Side-chain changes in a minibinder against a putative GTP-binding protein

The target is a putative lipopolysaccharide core biosynthesis GTP-binding protein from Gammaproteobacteria.

Target sequence: MSMVDSVLLVVDAFDGPMPQTRFVTKKAFAYGLKPIVVINKVDRPGARPDWVVDQVFDLFVNLDATDEQLDFPIVYASALNGIAVWTTKIWRKT

Starting binder sequence: DGGNYVFIISHKEIEEALEKYLRGEVKSENKVEVLAKMLAAAIIKGDKELVKEILKRLAKKLEEQ

Predicted starting complex, target first:
């Protein structure tokens, strides 16, 4: 049953999730919404896309995301090149 | 807020956006809210080329705000 509403979270690759993002995400998770994450501006100088993914994951854990919510799709994007790379897991397992 | 955006998208809106894509109705879309719905649908469907196309338009629109 893929009848679950979604929350699309767009976060730039510099600053990570902001306080308003946390508030809205908390509300979305309480309603069982399925997160979809876009990390934007990954090709600009100073971008920290892997760090930002870590921050988003930590945010979700702190908001008591379910295992299913933690298995969110991630897309990396750049307006200049239209780059799209995704994963269905947390970014890294090193 | 500084490059962060949050869109709440119902499953019905995602299904409608996917139907528009299948009918070929997405070429001229420029509205941020509609592009966000189409993006979510493309990501869920796993259509990487469509994701790339929509992201390019959406990212441009978000920078104009």

All structures and outcomes here are a model's predictions, plausible but untested by experiment.

The first mutant, I8F/I9L, brings no predicted change from the starting design. On the binder's strand, F8 keeps target L33 and exchanges target V7 for V24 and A28. L9 retains the backbone hydrogen bond to target S6, which needs no particular side chain.

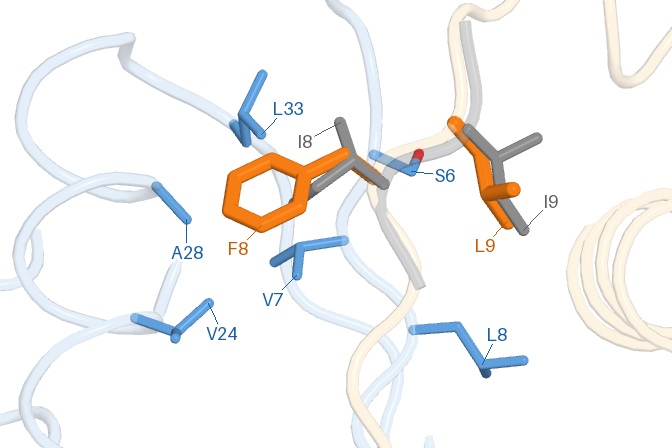
I8F/I9L near target S6, V24, A28 and L33, with old side chains gray, new ones orange and target residues blue. These views use one predicted model apiece and draw its polar contacts as dashes; only those that persist from model to model count as bonds in the text.

N4R/I43G/A59E gives a large predicted loss. Originally, binder N4 hydrogen-bonds to target T21, I43 lies against target I36, P73 and V75, and A59 meets target A79. The mutant cannot be placed reliably, so the cause is uncertain, though glycine may both remove packing and loosen the second helix.

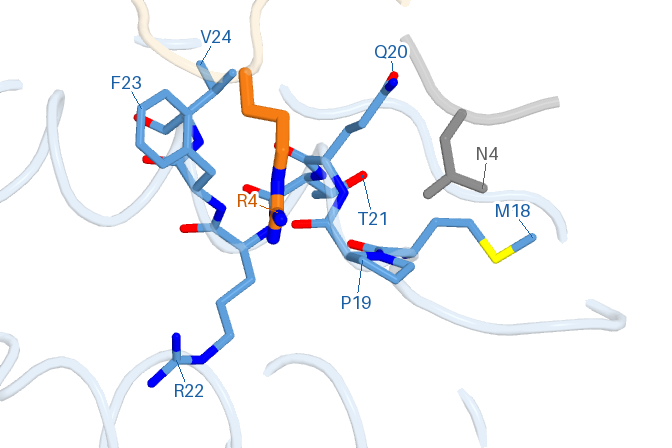
N4R, overlaid on the earlier design's pose, near target M18 and T21.

Y5I/H11N/G46M/K48Y leads to a predicted loss. Binder I5 keeps its backbone bond to target V10 but loses the packing, and N11 gives up target M3 while bonding to the target's V4 backbone. M46 adds little, and new contacts from Y48 to target A84 apparently fail to compensate.

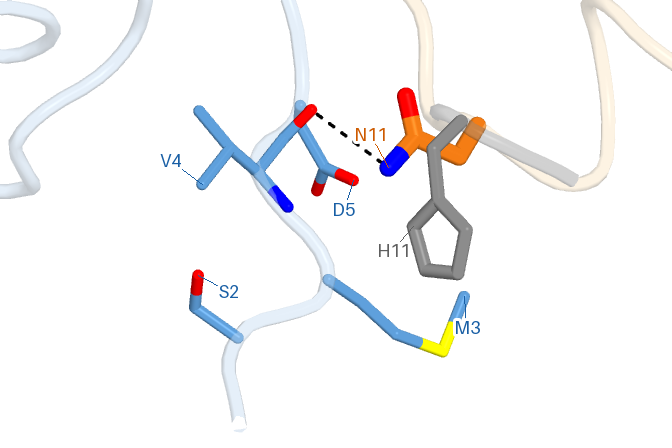
H11N beside target M3, V4 and D5.

With N4V/L55T, the prediction is essentially unchanged. Binder V4 replaces a hydrogen bond to target T21 with packing, while T55, on the third helix, keeps target V75 and A77 but releases A84. The starting design remains the incumbent.

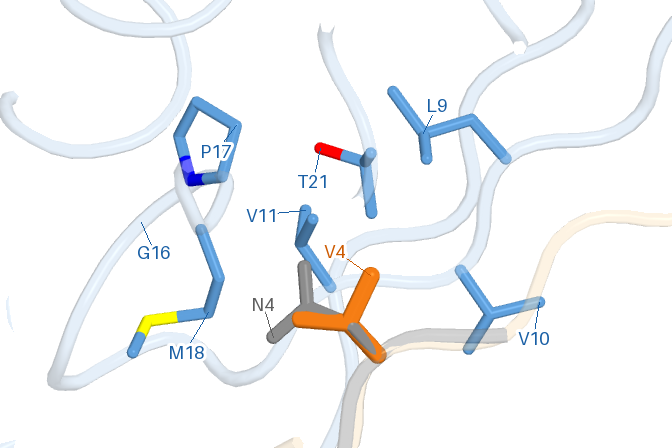
N4V near target V11, M18 and T21.

K48R/A59V yields a predicted gain and becomes the incumbent. Binder R48 rests on target W86 as the lysine did. Further along the third helix, V59 reaches target N40 and A77 as well as A79. Valine plausibly fills space that alanine left open, although neither mutation is tested alone.

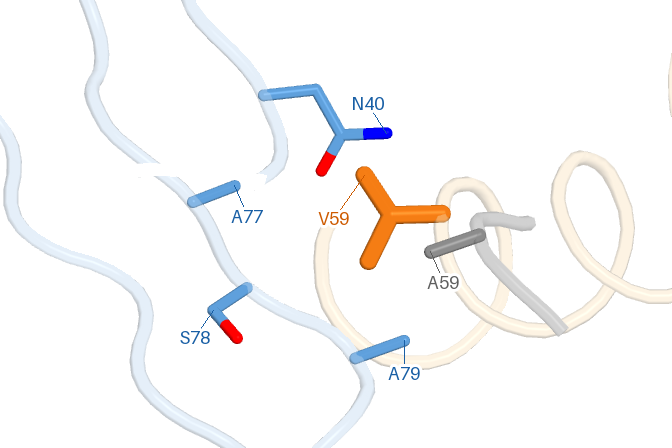
A59V among target N40, A77, S78 and A79.

A large predicted loss follows from Y5A/V51F. Binder A5 still contacts target V10, and F51 engages target V75, A84 and W86 where valine only grazed V75. These contacts do not explain the loss. Binder H11 and I43 lose packing on target M3 and V75, respectively, so the new ring may disturb the wider fit.

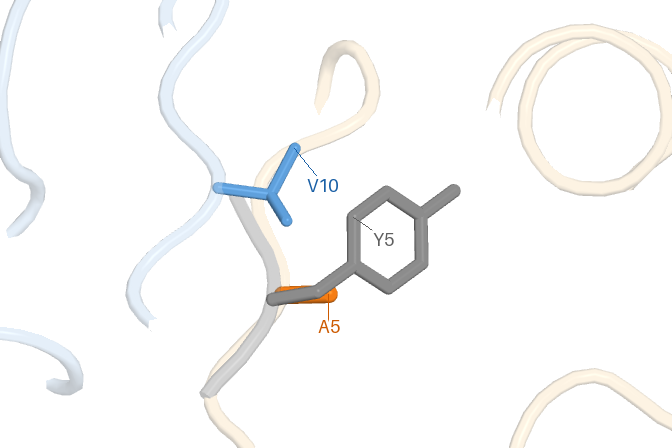
Y5A beside target V10.

G3S/H11K makes no appreciable predicted difference and is set aside. Binder S3 stays as peripheral as the glycine. On the first helix, K11 preserves the contacts with target M3 and D5 and adds V4.

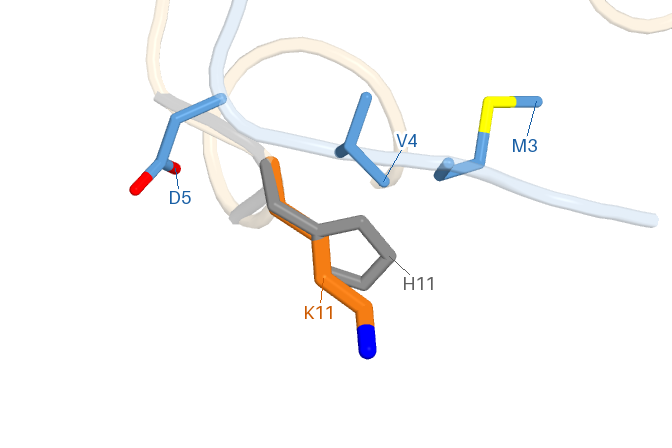
H11K beside target M3, V4 and D5.

I43V/I44F/L58F comes out level with the incumbent, which stays. Binder F44 spreads from target I36 to M3, S6 and K34, and F58 reaches target L8 and V10, but the shorter V43 loses target V75. Contacts also lapse elsewhere, perhaps offsetting the added aromatic packing.

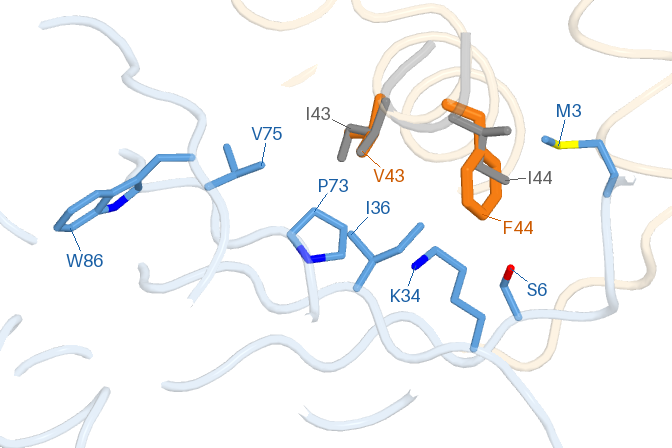
I43V/I44F near target M3, K34, I36 and P73.

H11K/I14Q/I44N produces a predicted gain, and all three mutations are carried forward. Binder Q14, replacing an almost unengaged isoleucine, touches target M3 and hydrogen-bonds to the target's V4 backbone. N44 leaves target I36 for M3 and bonds to target S6 and K34. Since K11 made the same contacts in a neutral mutant, the amides are the likelier contributors, perhaps by satisfying polar groups that isoleucine cannot.

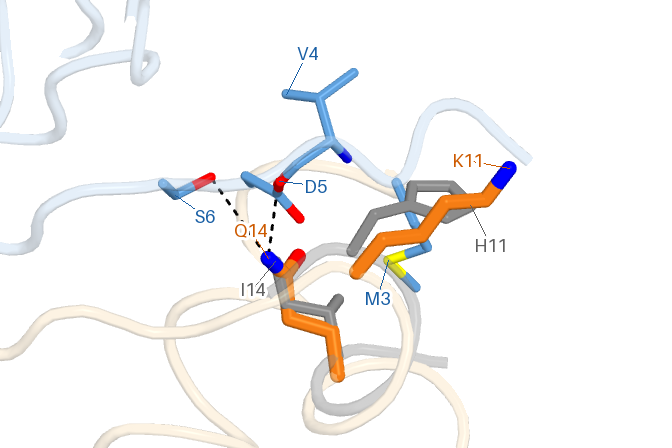
H11K/I14Q alongside target M3, V4, D5 and S6.

For S10Y/L55I/E63K, the result is a predicted loss. Binder Y10 adds packing on target D5, and I55 keeps the leucine's partners. The clearest suspect is the charge reversal on the third helix, which replaces a salt bridge to target R44 with two neighbouring positive charges.

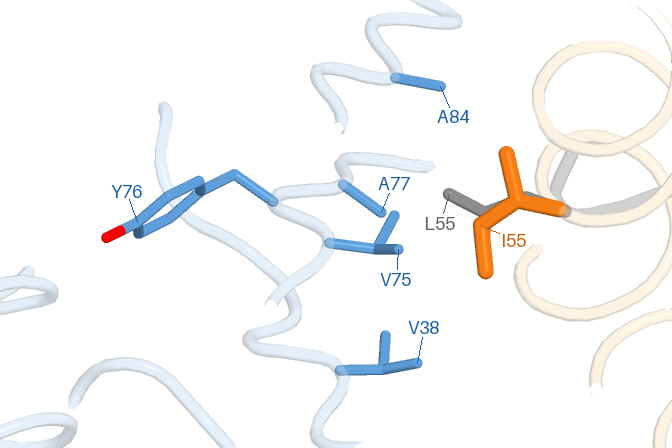
L55I among target V38, V75, A77 and A84.

G2P/S10T/L55A/K56I takes over as incumbent with a predicted gain. Binder P2 and T10 only brush the target, and A55 surrenders most of the leucine's packing. However, I56 extends from target G82 to I83 and A84, while binder K60 meets target A79 and binder L62 meets target V10. A smaller side chain beside a new hydrophobic one may let the third helix settle differently.

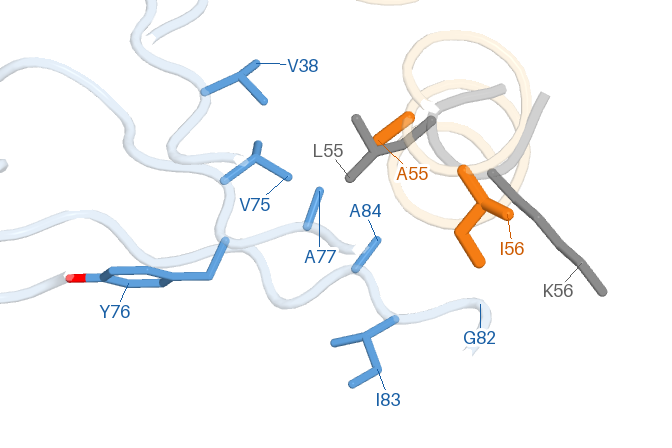
L55A/K56I near target V75, G82, I83 and A84.

The prediction hardly moves for L35Y/K45M/K52V, and the incumbent stands. Binder position 35 remains off the interface, and V52 meets target A84 as lysine did. M45 sits more firmly against target M1 and M3, but binder I56 loses target A84.

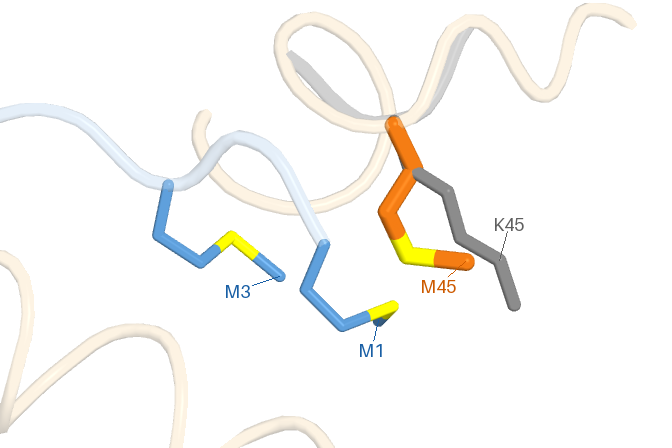
K45M beside target M1 and M3.

Q14L/I43E is predicted to be neutral and is not retained. Binder L14 keeps target M3 but cannot make glutamine's bond to target V4. E43 preserves the packing on target I36, P73 and W86 and adds a hydrogen bond to W86, possibly balancing bonds lost elsewhere.

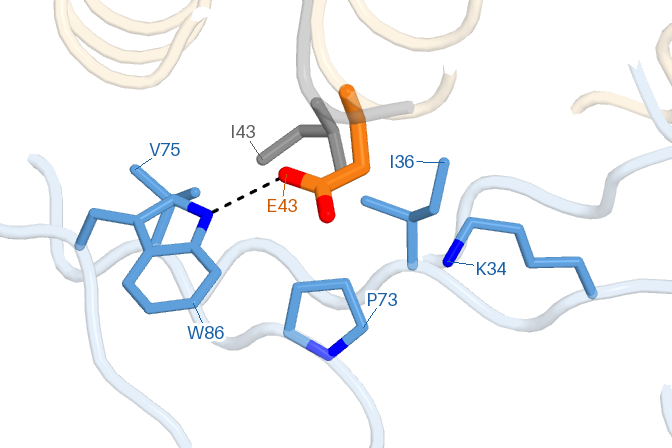
I43E among target I36, P73 and W86.

N44I/L62Y registers a predicted loss. Binder Y62 contacts target V10 as leucine did, whereas I44 keeps target M3 but forfeits the hydrogen bonds to target S6 and K34. This supports a polar residue at binder position 44, although the tyrosine may share responsibility.

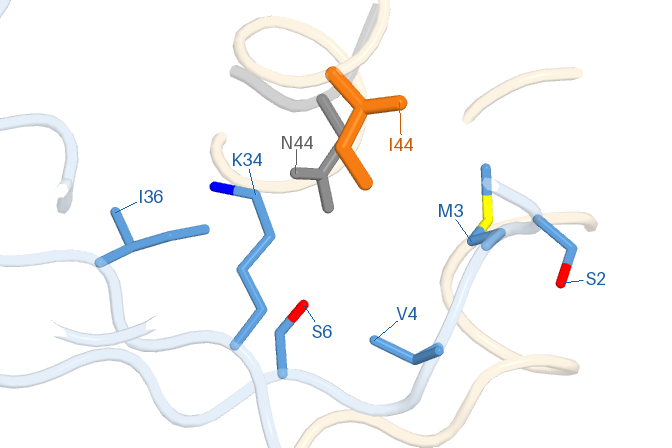
N44I near target M3, S6 and K34.

D1S/I54A brings a predicted gain and becomes the incumbent. Neither new residue contacts the target steadily, and the old ones did little there, so direct contacts offer no explanation. Binder N4 does shift, trading its hydrogen bond to target T21 for one to the target's G16 backbone and packing against target P17 and T21.

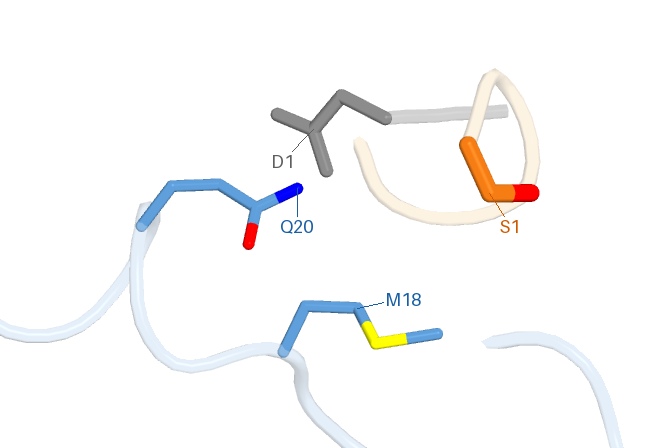
D1S with target M18 and Q20.

From G3M/A36T/I43Y comes a predicted loss. On the second helix, T36 gains packing on target L8 and Y43 adds target K34. Binder M3, however, loses glycine's backbone bond to target D12, and binder N44 no longer bonds to target K34. The extra bulk may cost more in hydrogen bonding than it returns in packing.

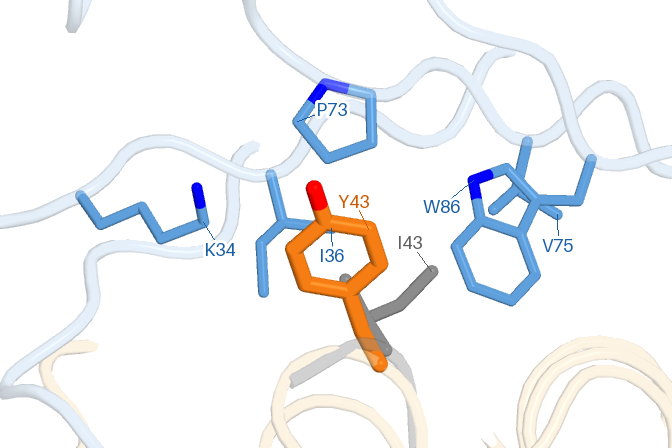
I43Y among target K34, I36, P73 and W86.

F7L/A40Q shows a large predicted loss. Binder L7 retains the backbone bond to target L8 but loses the ring's packing there, and binder L39 also parts from that leucine. Q40 presses on target I36, which alanine scarcely reached. Lost hydrophobic cover, crowding by glutamine, or both could be responsible.

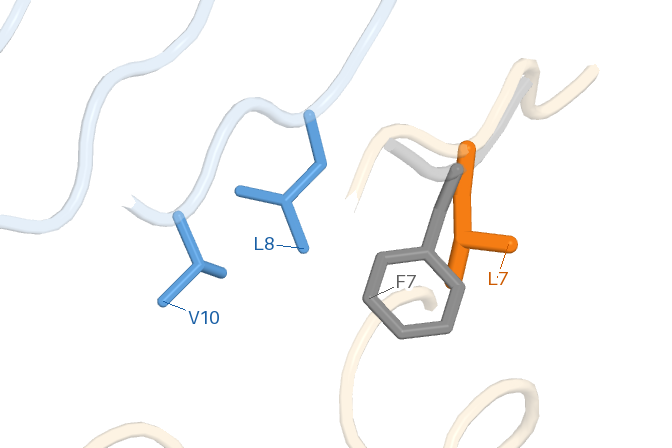
F7L beside target L8 and V10.

The best design overall is the incumbent established by D1S/I54A. It carries D1S/G2P/S10T/H11K/I14Q/I44N/K48R/I54A/L55A/K56I/A59V and shows a large predicted gain over the start, with a confidently modelled interface.

Final binder sequence: SPGNYVFIITKKEQEEALEKYLRGEVKSENKVEVLAKMLAAAINKGDRELVKEAAIRLVKKLEEQ

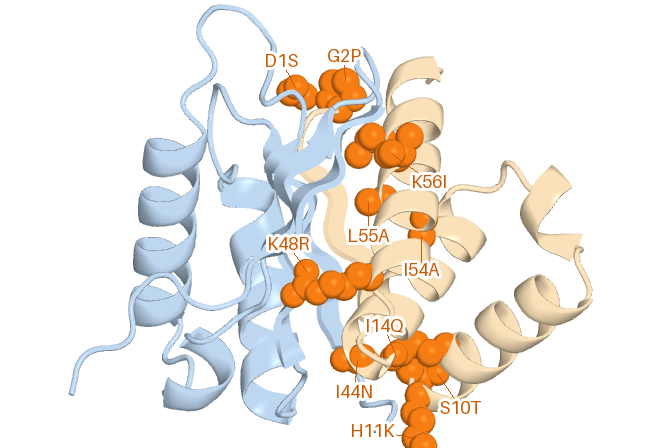
The whole final complex, with the target pale blue, the binder pale orange and side chains that differ from the start as orange spheres.

The predictions favor a binder whose backbone at positions 3, 5, 7 and 9 pairs with target D12, V10, L8 and S6. Binder Y5 and F7 cover target V10 and L8, and hydrophobic residues at positions 6 and 8 face target V24. Near the target's N-terminus, packing on M3 combines with hydrogen bonding, notably from binder N44 to target S6 and K34. Binder position 43 covers target I36 and P73 and appears to accept isoleucine, valine or glutamate. Along the third helix, the favored combination has a small residue at 55, branched hydrophobic residues at 56 and 59, and an acid at 63 opposite target R44.

The predictions disfavor mutants that remove the strand's aromatic rings, reverse the charge at binder position 63, return 44 to isoleucine, put glycine or tyrosine at 43, or enlarge 40 or 51. Each of these changes is tested alongside others, so its individual cost remains an inference.